# Binding a DUF3284 protein, side chain by side chain

The target is a DUF3284 domain-containing protein from Jeotgalibacillus: MGALNQTMVIERPIETVFNETIQMEKSPEIMDQVISVKKLTEGPIGEGTRYEEVRDLGGRKVQSELVVTEFEENQSYAVTSEQNGVKIKFRYTFREEGQNSTFVTFDGTITTEGFARSLFKGMIVRMISKEELFHLQKLKKYIESRTEDTHDENND

The starting design is an 85-residue minibinder: MDDEKLEERFEIVAQKLGSPDDDIRKEKRKAAKRLRKSLKKEKKKNKGDKKKSKEIQDMIKSIDVMMENPEIAMDVLWVIDQFRR

Here is the predicted structure of the unmutated complex.
């Protein structure tokens, strides 16, 4: 199973982009199918942070647990979820492109256990690949619409 | 049949097979078998394309697995939904 990749430039400082990207509890504001996300662990967001996510799946509510598996401030962030031998990992990396621009990469990975579930992995990747992925575009639009543009600071 | 329609039908079949509604059990299996038959015809049309033929064969096997294991159909739908953000 191949990873799904996307790159995007978000016109905001790296700290803003990173801090907004890790706010999983804001997902219902970004994604129509996400009903709720609630942080289950105490303390600041970091490796080992867990969330309860509820999605509307064709009229049914499906609950899953998200686990932060990689957290390097302003550098990388990864979240995993798993159901019945299928694991999904979303990994983001961040790099300054300029003072008010951040280069973001997204890598989606599907891992399956056992022959039965491996049969549909290739089909799912093909279905998803035929649909344009707007994940980073949605994130860009959300971040740029909700945070202050610092470009005006360069009007000297 | 167009590839786009086969994939759309595959998802619809997964939705039916994963549904807990026992009242439509016959309809669920009939839809799955009809798609399976369409996929066999499509595989025949693509004999010269080994990659495409294998993809179609995997789809056929997937339908059989989901008919016997409804929970796997729900897993398929769950994965698809994760990438439709």
């Amino acid at each position: 199973m191949g990873a799904l990749n996307q790159t995007m430039v978000i016109e905001r400082p790296i700290e803003t982009v990173f801090n907004e990207t890790i706010q999983m509890e804001k997902s219902p504001e970004i994604m129509d199918q996400v009903i709720s996300v609630k942080k289950l662990t105490e303390g600041p967001i970091g490796e080992g942070t867990r969330y309860e996510e509820v999605r509307d799946l064709g009229g049914r509510k499906v609950q899953s647990e998200l686990v932060v598996t990689e957290f390097e401030e302003n550098q990388s962030y990864a979240v995993t979820s798993e159901q019945n031998g299928v694991k999904i990992k979303f990994r983001y990396t961040f790099r300054e492109e300029g003072q008010n621009s951040t280069f973001v990469t997204f890598d989606g990975t599907i891992t399956t256990e056992g022959f039965a579930r491996s049969l549909f992995k290739g089909m799912i990747v093909r279905m998803i690949s035929k649909e344009e992925l707007f994940h980073l575009q949605k994130l860009k639009k959300y971040i740029e619409s909700r945070t202050e543009d610092t470009h005006d600071e360069n009007n000297d | 049949m167009d590839d786009e329609k086969l994939e759309e039908r595959f998802e619809i079949v997964a939705q039916k097979l994963g549904s807990p509604d026992d009242d439509i059990r016959k309809e669920k299996r009939k839809a799955a078998k009809r798609l399976r038959k369409s996929l066999k015809k499509e595989k025949k049309k693509n004999k010269g394309d080994k990659k495409k033929s294998k993809e179609i064969q995997d789809m056929i096997k997937s339908i059989d697995v989901m008919m016997e294991n409804p929970e796997i159909a729900m897993d398929v739908l769950w994965v698809i939904d994760q990438f439709r953000r």

The site combines a helical stretch of the target, carrying Leu119, Phe120, Met123, Ile124 and Met127, with strands carrying Leu4, Ile88, Phe90 and Ile110. Basic target residues, including Arg55, Arg60, Arg117, Arg126 and Lys130, accompany this hydrophobic surface. The binder meets it mainly through helix 4, with help from helices 1 and 3.

All structures and binding outcomes here are computed predictions, not measurements. Each round mutates the incumbent, the best binder so far, and is judged against it.

## Helix 4 and the binder's tail

Can Met74Ile, Leu77Lys, Gln82Leu and Arg85Ile together be regarded as beneficial? Met74 lies against target Arg60, and Gln82 against target Arg55 and Ile88. Leu77 only grazes target Leu57, and Arg85 makes similarly faint contacts.

No, they are predicted to be highly detrimental, and the variant has no reliable placement on the target. A lysine near Leu57 may be unwelcome, but no single mutation can be blamed.

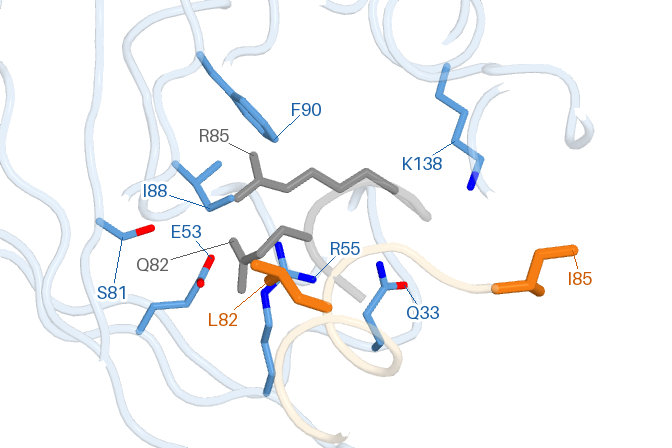
Arg85Ile and Gln82Leu are overlaid on the earlier pose, with old side chains gray, new ones orange, and target residues, including Gln33, Arg55 and Ile88, blue. Only one of the repeated predictions is pictured each time, with dashes for its possible hydrogen bonds; a bond that most other predictions lack is treated as absent in the text.

Could Phe83Met give the binder a tighter hold? Phe83, at the end of helix 4, sits in a pocket of target Leu4, Ile88, Phe90, Gly108, Ile110 and Ile128.

Yes, the predicted hold is tighter, and this variant becomes the incumbent. Methionine keeps Leu4, Phe90, Ile110 and Ile128. Binder Trp78 gains a hydrogen bond to target Ser64 and binder Arg85 reaches target Gln6 and Phe106, although binder Gly18 and Val76 lose contacts. A flexible side chain may let the helix settle better than a rigid ring does.

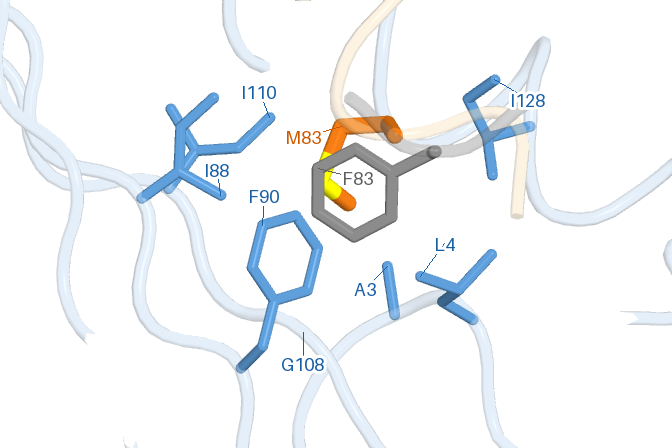
Phe83Met is shown among target Leu4, Ile88, Phe90, Ile110 and Ile128.

Does Val76Glu sacrifice binding strength? Val76, in helix 4, rests against target Phe120.

Yes, a great deal of predicted strength is lost, and no convincing complex forms. The likely cause is the cost of stripping water from a carboxylate and pressing it against a hydrophobic surface.

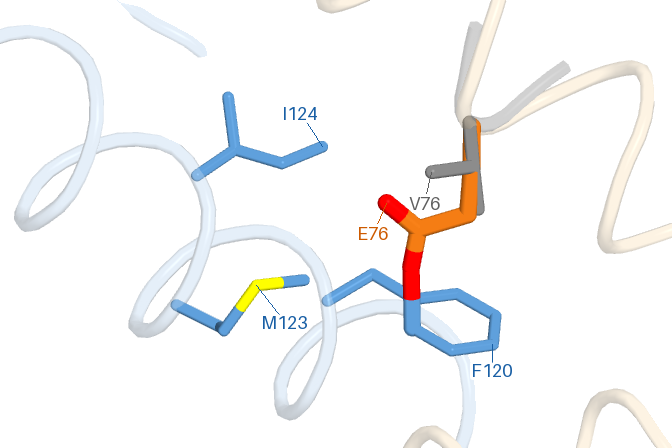
Val76Glu appears beside target Phe120, Met123 and Ile124.

How does binding fare with Glu7Val, Glu55Met, Asp81Glu and Arg85Lys? Glu7 in helix 1 forms salt bridges with target Arg126 and Lys130, Glu55 in helix 3 with Arg126, and Asp81 with target Arg55. Arg85 touches target residues including Phe90, Phe106 and His135.

Predicted binding is severely impaired, with no dependable bound arrangement. Removing two acids that face a basic patch is a plausible cause, though the mutations are not separated here.

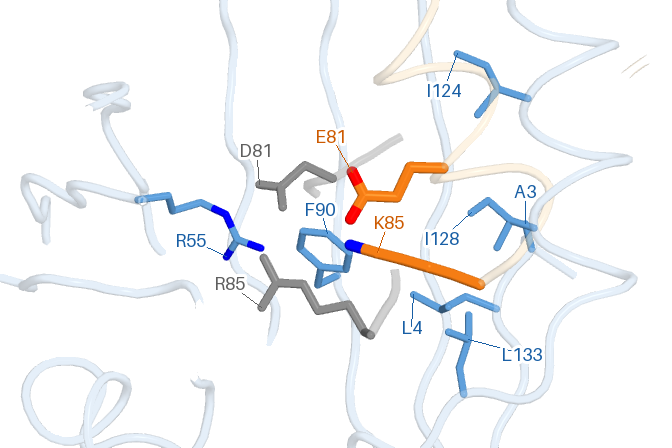
Arg85Lys and Asp81Glu are overlaid on the earlier pose with target Leu4, Arg55 and Phe90.

Is the combination of Glu7Ile, Ile72Ala, Asp81Leu and Arg85Tyr beneficial? Glu7 and Asp81 make the salt bridges just described, Ile72 in helix 4 leans on target Phe120, and Arg85 lies against target Phe90 and Phe106.

No, it is computed to be strongly detrimental, leaving the binder's position uncertain. Lost charge pairs and thinner cover over Phe120 could both contribute.

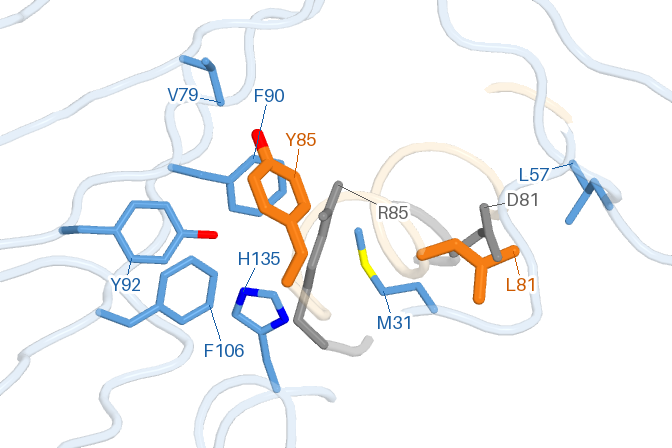
Arg85Tyr and Asp81Leu are superimposed on the earlier pose with target Met31, Leu57, Phe90 and Phe106.

Could Arg85Gln alone tighten the hold? This terminal arginine touches target Leu4, Met31, Phe90, Phe106 and His135 and makes backbone hydrogen bonds, but sits near the like charge of target Arg55.

No, the predicted hold stays similar, so the incumbent keeps arginine. Glutamine retains Phe90, Phe106 and His135, while the hydrogen bonds disappear, as does the salt bridge from binder Asp81 to Arg55. Relief of repulsion may offset these losses, or those contacts may be worth little.

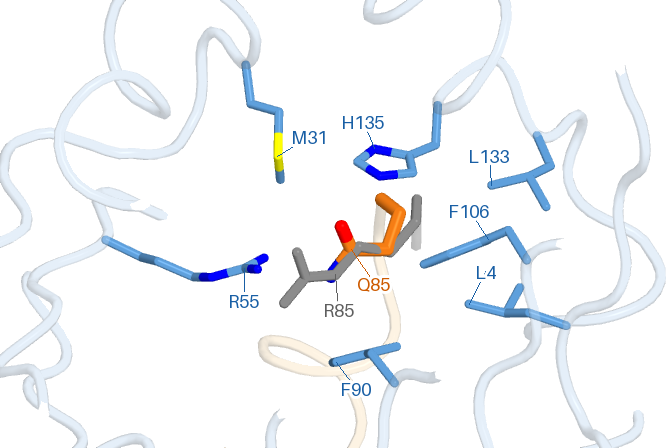
Arg85Gln is drawn with target Arg55, Phe90, Phe106 and His135.

## Helices 1 and 3 alongside helix 4

Does Glu7Asn cost binding strength? Besides pairing with target Arg126 and Lys130, Glu7 lies along target Met123 and Met127.

Yes, predicted strength falls. Asparagine touches only Met127, while Lys130 now meets binder Asp3 and Glu55 and comes close to the like charge of binder Lys52. A shorter, neutral side chain apparently cannot replace glutamate's reach and charge.

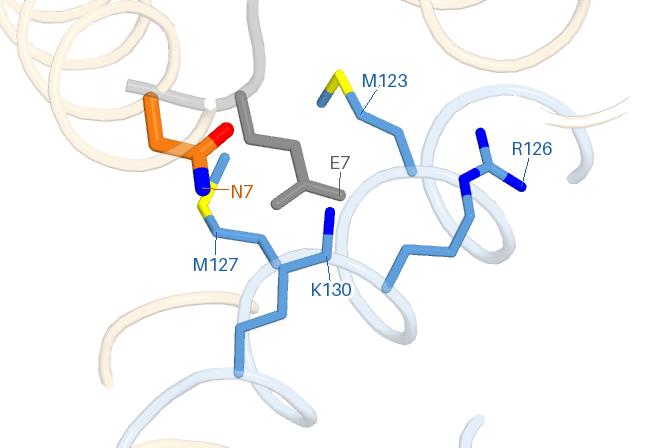
Glu7Asn is shown with target Met123, Arg126, Met127 and Lys130.

What is the binding outcome of Gly18Glu, Asp64Glu, Trp78Phe and Gln82Arg? Gly18 and Asp64 have no stable target contact in the incumbent. Trp78 hydrogen-bonds to target Ser64 and covers target Ser81, Glu82, Gln83, Val86 and Ile88, the last of which binder Gln82 also touches.

Modelled binding is greatly impaired, and no trustworthy complex emerges. Phenylalanine lacks tryptophan's breadth and hydrogen-bond donor, and the new arginine may repel target Arg55, but neither effect is isolated.

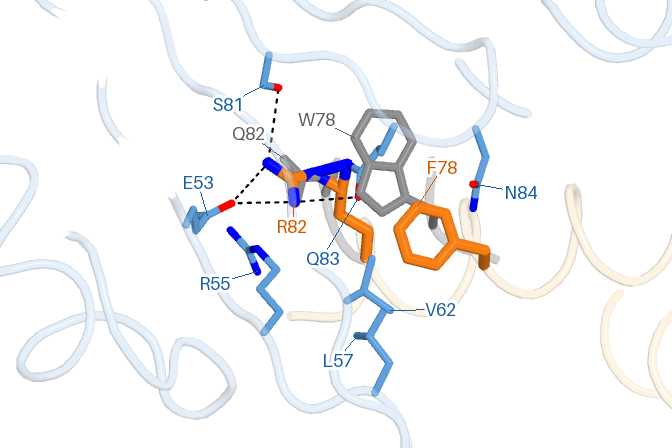
Trp78Phe and Gln82Arg appear with target Glu53, Arg55, Ser81 and Gln83.

Can Lys5Glu, Lys61Leu, Val65Phe and Ile80Leu be counted as beneficial? Lys5 has no lasting target contact. In helix 3, Lys61 touches target Leu119, and Val65 just brushes target Ala116 and Leu119. Ile80 in helix 4 meets target Ile124 and Met127.

Yes, the predicted benefit is large, and all four enter the incumbent. Phe65 spreads over target Phe115, Ala116 and Leu119. Leu61 and Leu80 keep their predecessors' partners, Glu5 makes no stable contact, and binder Gly18 regains a backbone hydrogen bond to target Arg60. Fuller hydrophobic cover of the target's helix is a likely reason, but the credit belongs to the set.

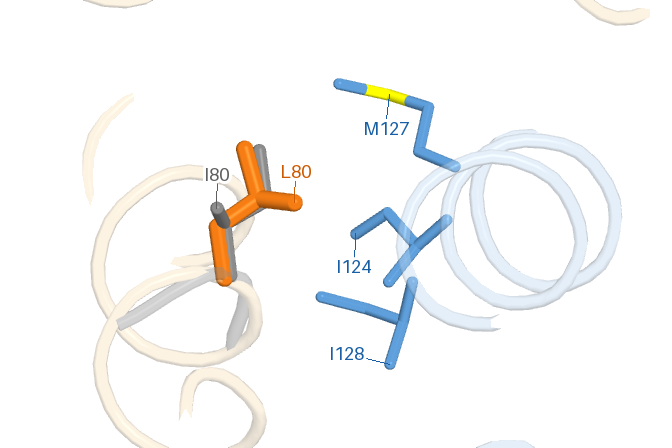
Ile80Leu is drawn beside target Ile124, Met127 and Ile128.

Could Glu7Phe, with the reversions Phe65Val, Leu80Ile and Met83Phe, give a tighter hold? Glu7 now pairs with target Lys130 and touches Met127, Phe65 and Leu80 lie on the target's helix, and Met83 occupies the hydrophobic pocket.

No, the expected hold is much looser. Phe7 touches target Arg126 and Met127 without a salt bridge, and Val65 hardly reaches the target. Ile80 and Phe83 stay in contact, but binder Trp78 and Gln82 lose hydrogen bonds. Undoing parts of both earlier gains probably compounds the loss of charge.

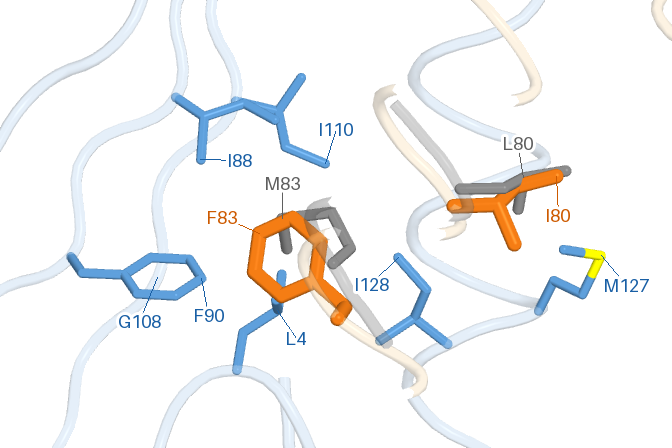
Met83Phe and Leu80Ile are shown with target Leu4, Phe90, Ile110, Met127 and Ile128.

Does Gly18Tyr sacrifice strength? Gly18, in helix 1, hydrogen-bonds through its backbone to target Arg60.

Yes, predicted strength drops sharply, and the binder finds no clear seat. The ring may crowd Arg60, or this position may need a backbone shape that glycine adopts most easily.

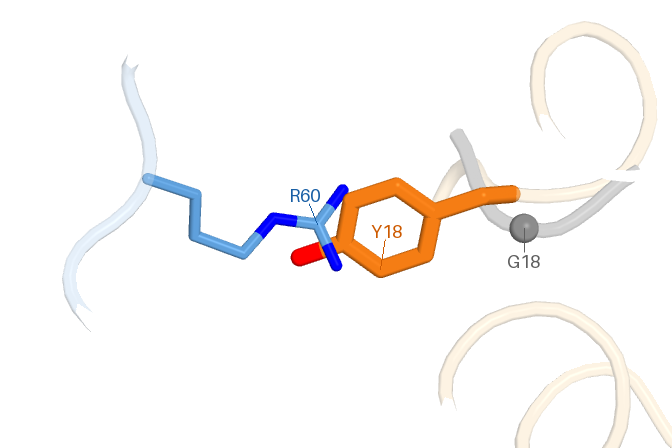
Gly18Tyr is overlaid on the earlier pose beside target Arg60.

How does binding respond to Glu7Asp? The glutamate touches target Met127 and forms a salt bridge with target Lys130.

Predicted binding is impaired. Aspartate still touches Met127 but pairs with target Arg126 instead. Since the charge is kept and asparagine also falls short, side-chain length seems to matter here.

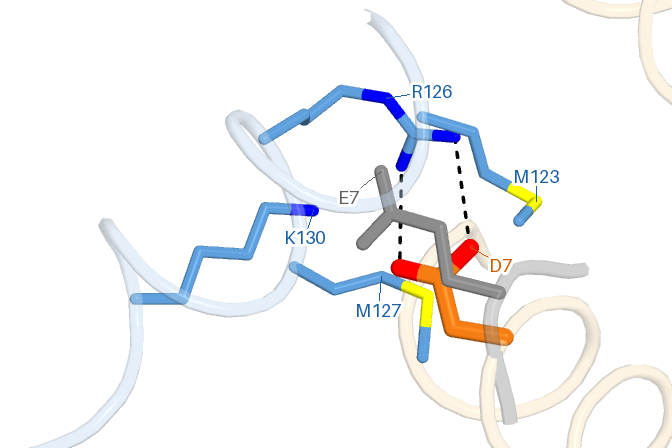
Glu7Asp appears with target Met123, Arg126, Met127 and Lys130.

## Charged and hydrophobic contacts across the site

Are Phe10Tyr, Pro20Glu, Asp81Glu and Arg84Tyr beneficial together? Phe10 in helix 1 touches target Met123, and the loop residue Pro20 touches target Arg60. Asp81 pairs with target Arg55, and Arg84 in the tail with target Glu131.

No, they are predicted to be very detrimental, with no well-defined complex. A hydroxyl beside Met123 or the loss of the Glu131 pairing might contribute, but the contacts cannot settle the cause.

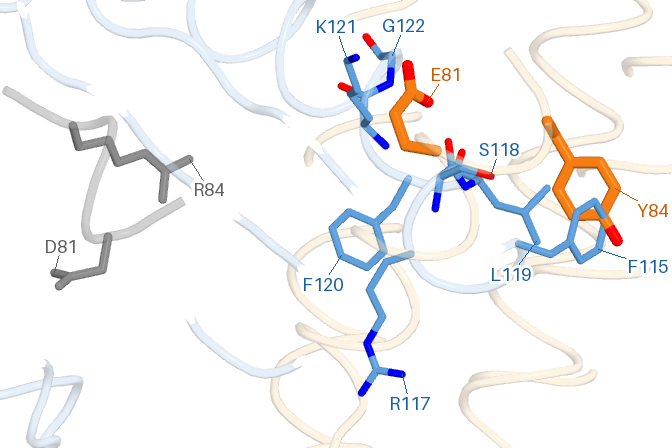
Asp81Glu and Arg84Tyr are superimposed on the earlier pose, with target Phe115, Arg117, Leu119 and Phe120 drawn.

Could Phe65Leu, Trp78Phe, Gln82Arg and Met83Phe tighten the hold? Phe65 covers target Phe115, Ala116 and Leu119. Trp78 and Gln82 hydrogen-bond to target Ser64 and Glu53 respectively, and Met83 fills the pocket.

No, the modelled hold is far looser. Leu65 reaches only Ala116, and Phe78 loses the hydrogen bond and much of the strand surface. Arg82 pairs with Glu53 but approaches the positive target Arg55, while Phe83 stays in the pocket. Reduced packing at positions 65 and 78 may be part of what outweighs the new salt bridge.

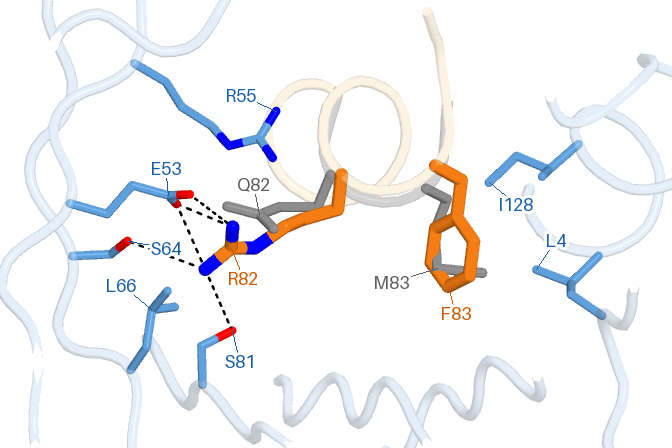
Met83Phe and Gln82Arg are drawn with target Leu4, Glu53, Arg55 and Ile128.

Does Glu55Gln give up binding strength? Glu55, in helix 3, lies against target Arg126 and forms a salt bridge with it.

Yes, the computed loss is large, and the binder cannot be placed with confidence. Glutamine is nearly the same size as glutamate, which points to the negative charge as the important feature.

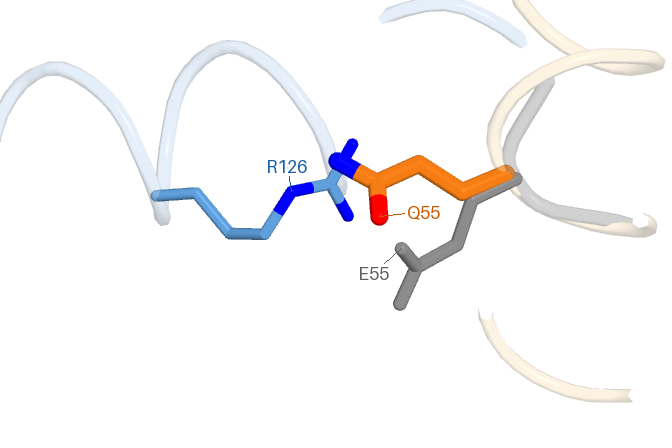
Glu55Gln is overlaid on the earlier pose next to target Arg126.

What happens to binding with Asp3Lys? Asp3, near the start of helix 1, only skims target Lys130.

Predicted binding is severely impaired, with no settled position on the target. So faint a contact does not explain this, but reversing a charge near target Arg126 and Lys130 could cause repulsion at a distance or destabilise the start of the binder's helix.

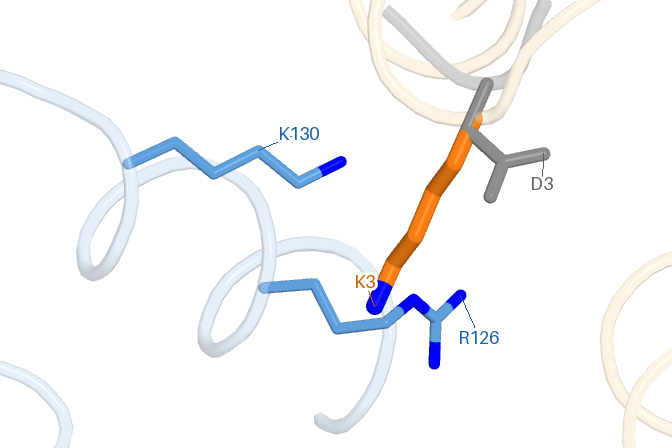
Asp3Lys is superimposed on the earlier pose with target Arg126 and Lys130.

Can Phe65Asn, Asp75Leu, Leu77Pro and Asp81Asn be regarded as beneficial? Phe65 covers the patch around target Phe115. In helix 4, Asp75 bonds to target Asn84 and Arg117, Leu77 touches target Leu57, and Asp81 pairs with target Arg55.

No, they are expected to be highly detrimental, and no credible complex results. The set removes an aromatic ring and two acids and puts proline inside the main binding helix, any of which could be responsible.

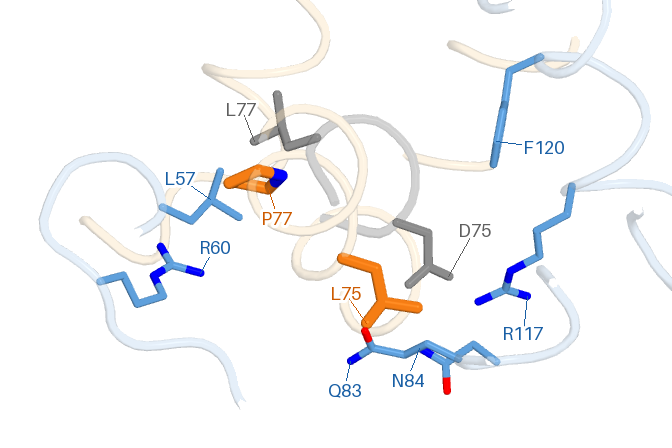
Asp75Leu and Leu77Pro are overlaid on the earlier pose with target Leu57, Asn84, Arg117 and Phe120.

Could Leu61Tyr give the binder a tighter hold? Leu61, a helical turn from binder Phe65, rests on target Leu119.

No, the predicted hold is much looser, and the binding geometry becomes uncertain. Both lysine and leucine can lie against Leu119, so the trouble may be the bulk and rigidity of the ring.

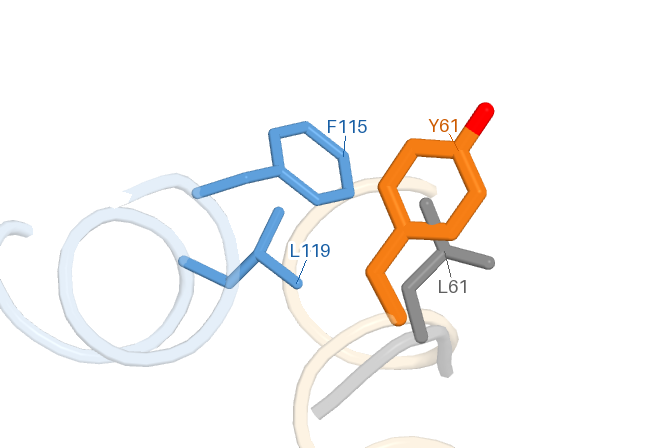
Leu61Tyr is superimposed on the earlier pose beside target Phe115 and Leu119.

## The whole interface

The best design carries Lys5Glu, Lys61Leu, Val65Phe, Ile80Leu and Phe83Met. It has a confidently modelled interface and is predicted to bind far better than the start.

Its sequence is: MDDEELEERFEIVAQKLGSPDDDIRKEKRKAAKRLRKSLKKEKKKNKGDKKKSKEIQDMILSIDFMMENPEIAMDVLWVLDQMRR

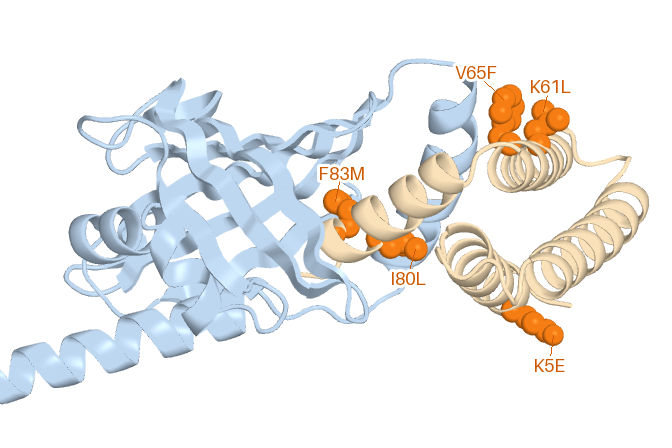
The final complex shows the target in pale blue and the binder in pale orange, with side chains that differ from the start as orange spheres.

What does this target want from a binder? The predictions favor an unbroken helix 4 with hydrophobic side chains at Ile72, Val76, Val79 and Leu80, and methionine over phenylalanine at position 83. Binder Trp78 supplies a broad ring and a hydrogen bond on the target's strands, while binder Leu61 and Phe65 cover the area around target Leu119. The support for Trp78, Phe65 and Leu80 comes only from combined mutations.

Around that core, the predictions favor acids facing target Arg126 and Lys130: aspartate at binder position 3 and glutamate at 7 and 55. Binder Asp75 and Asp81 also pair with target arginines, though neither is tested alone, and position 85 accepts arginine or glutamine. The changes to avoid are an acid at 76, tyrosine at 18 or 61, a shorter side chain at 7, and any neutralising or reversal of the charges facing the target's basic patch.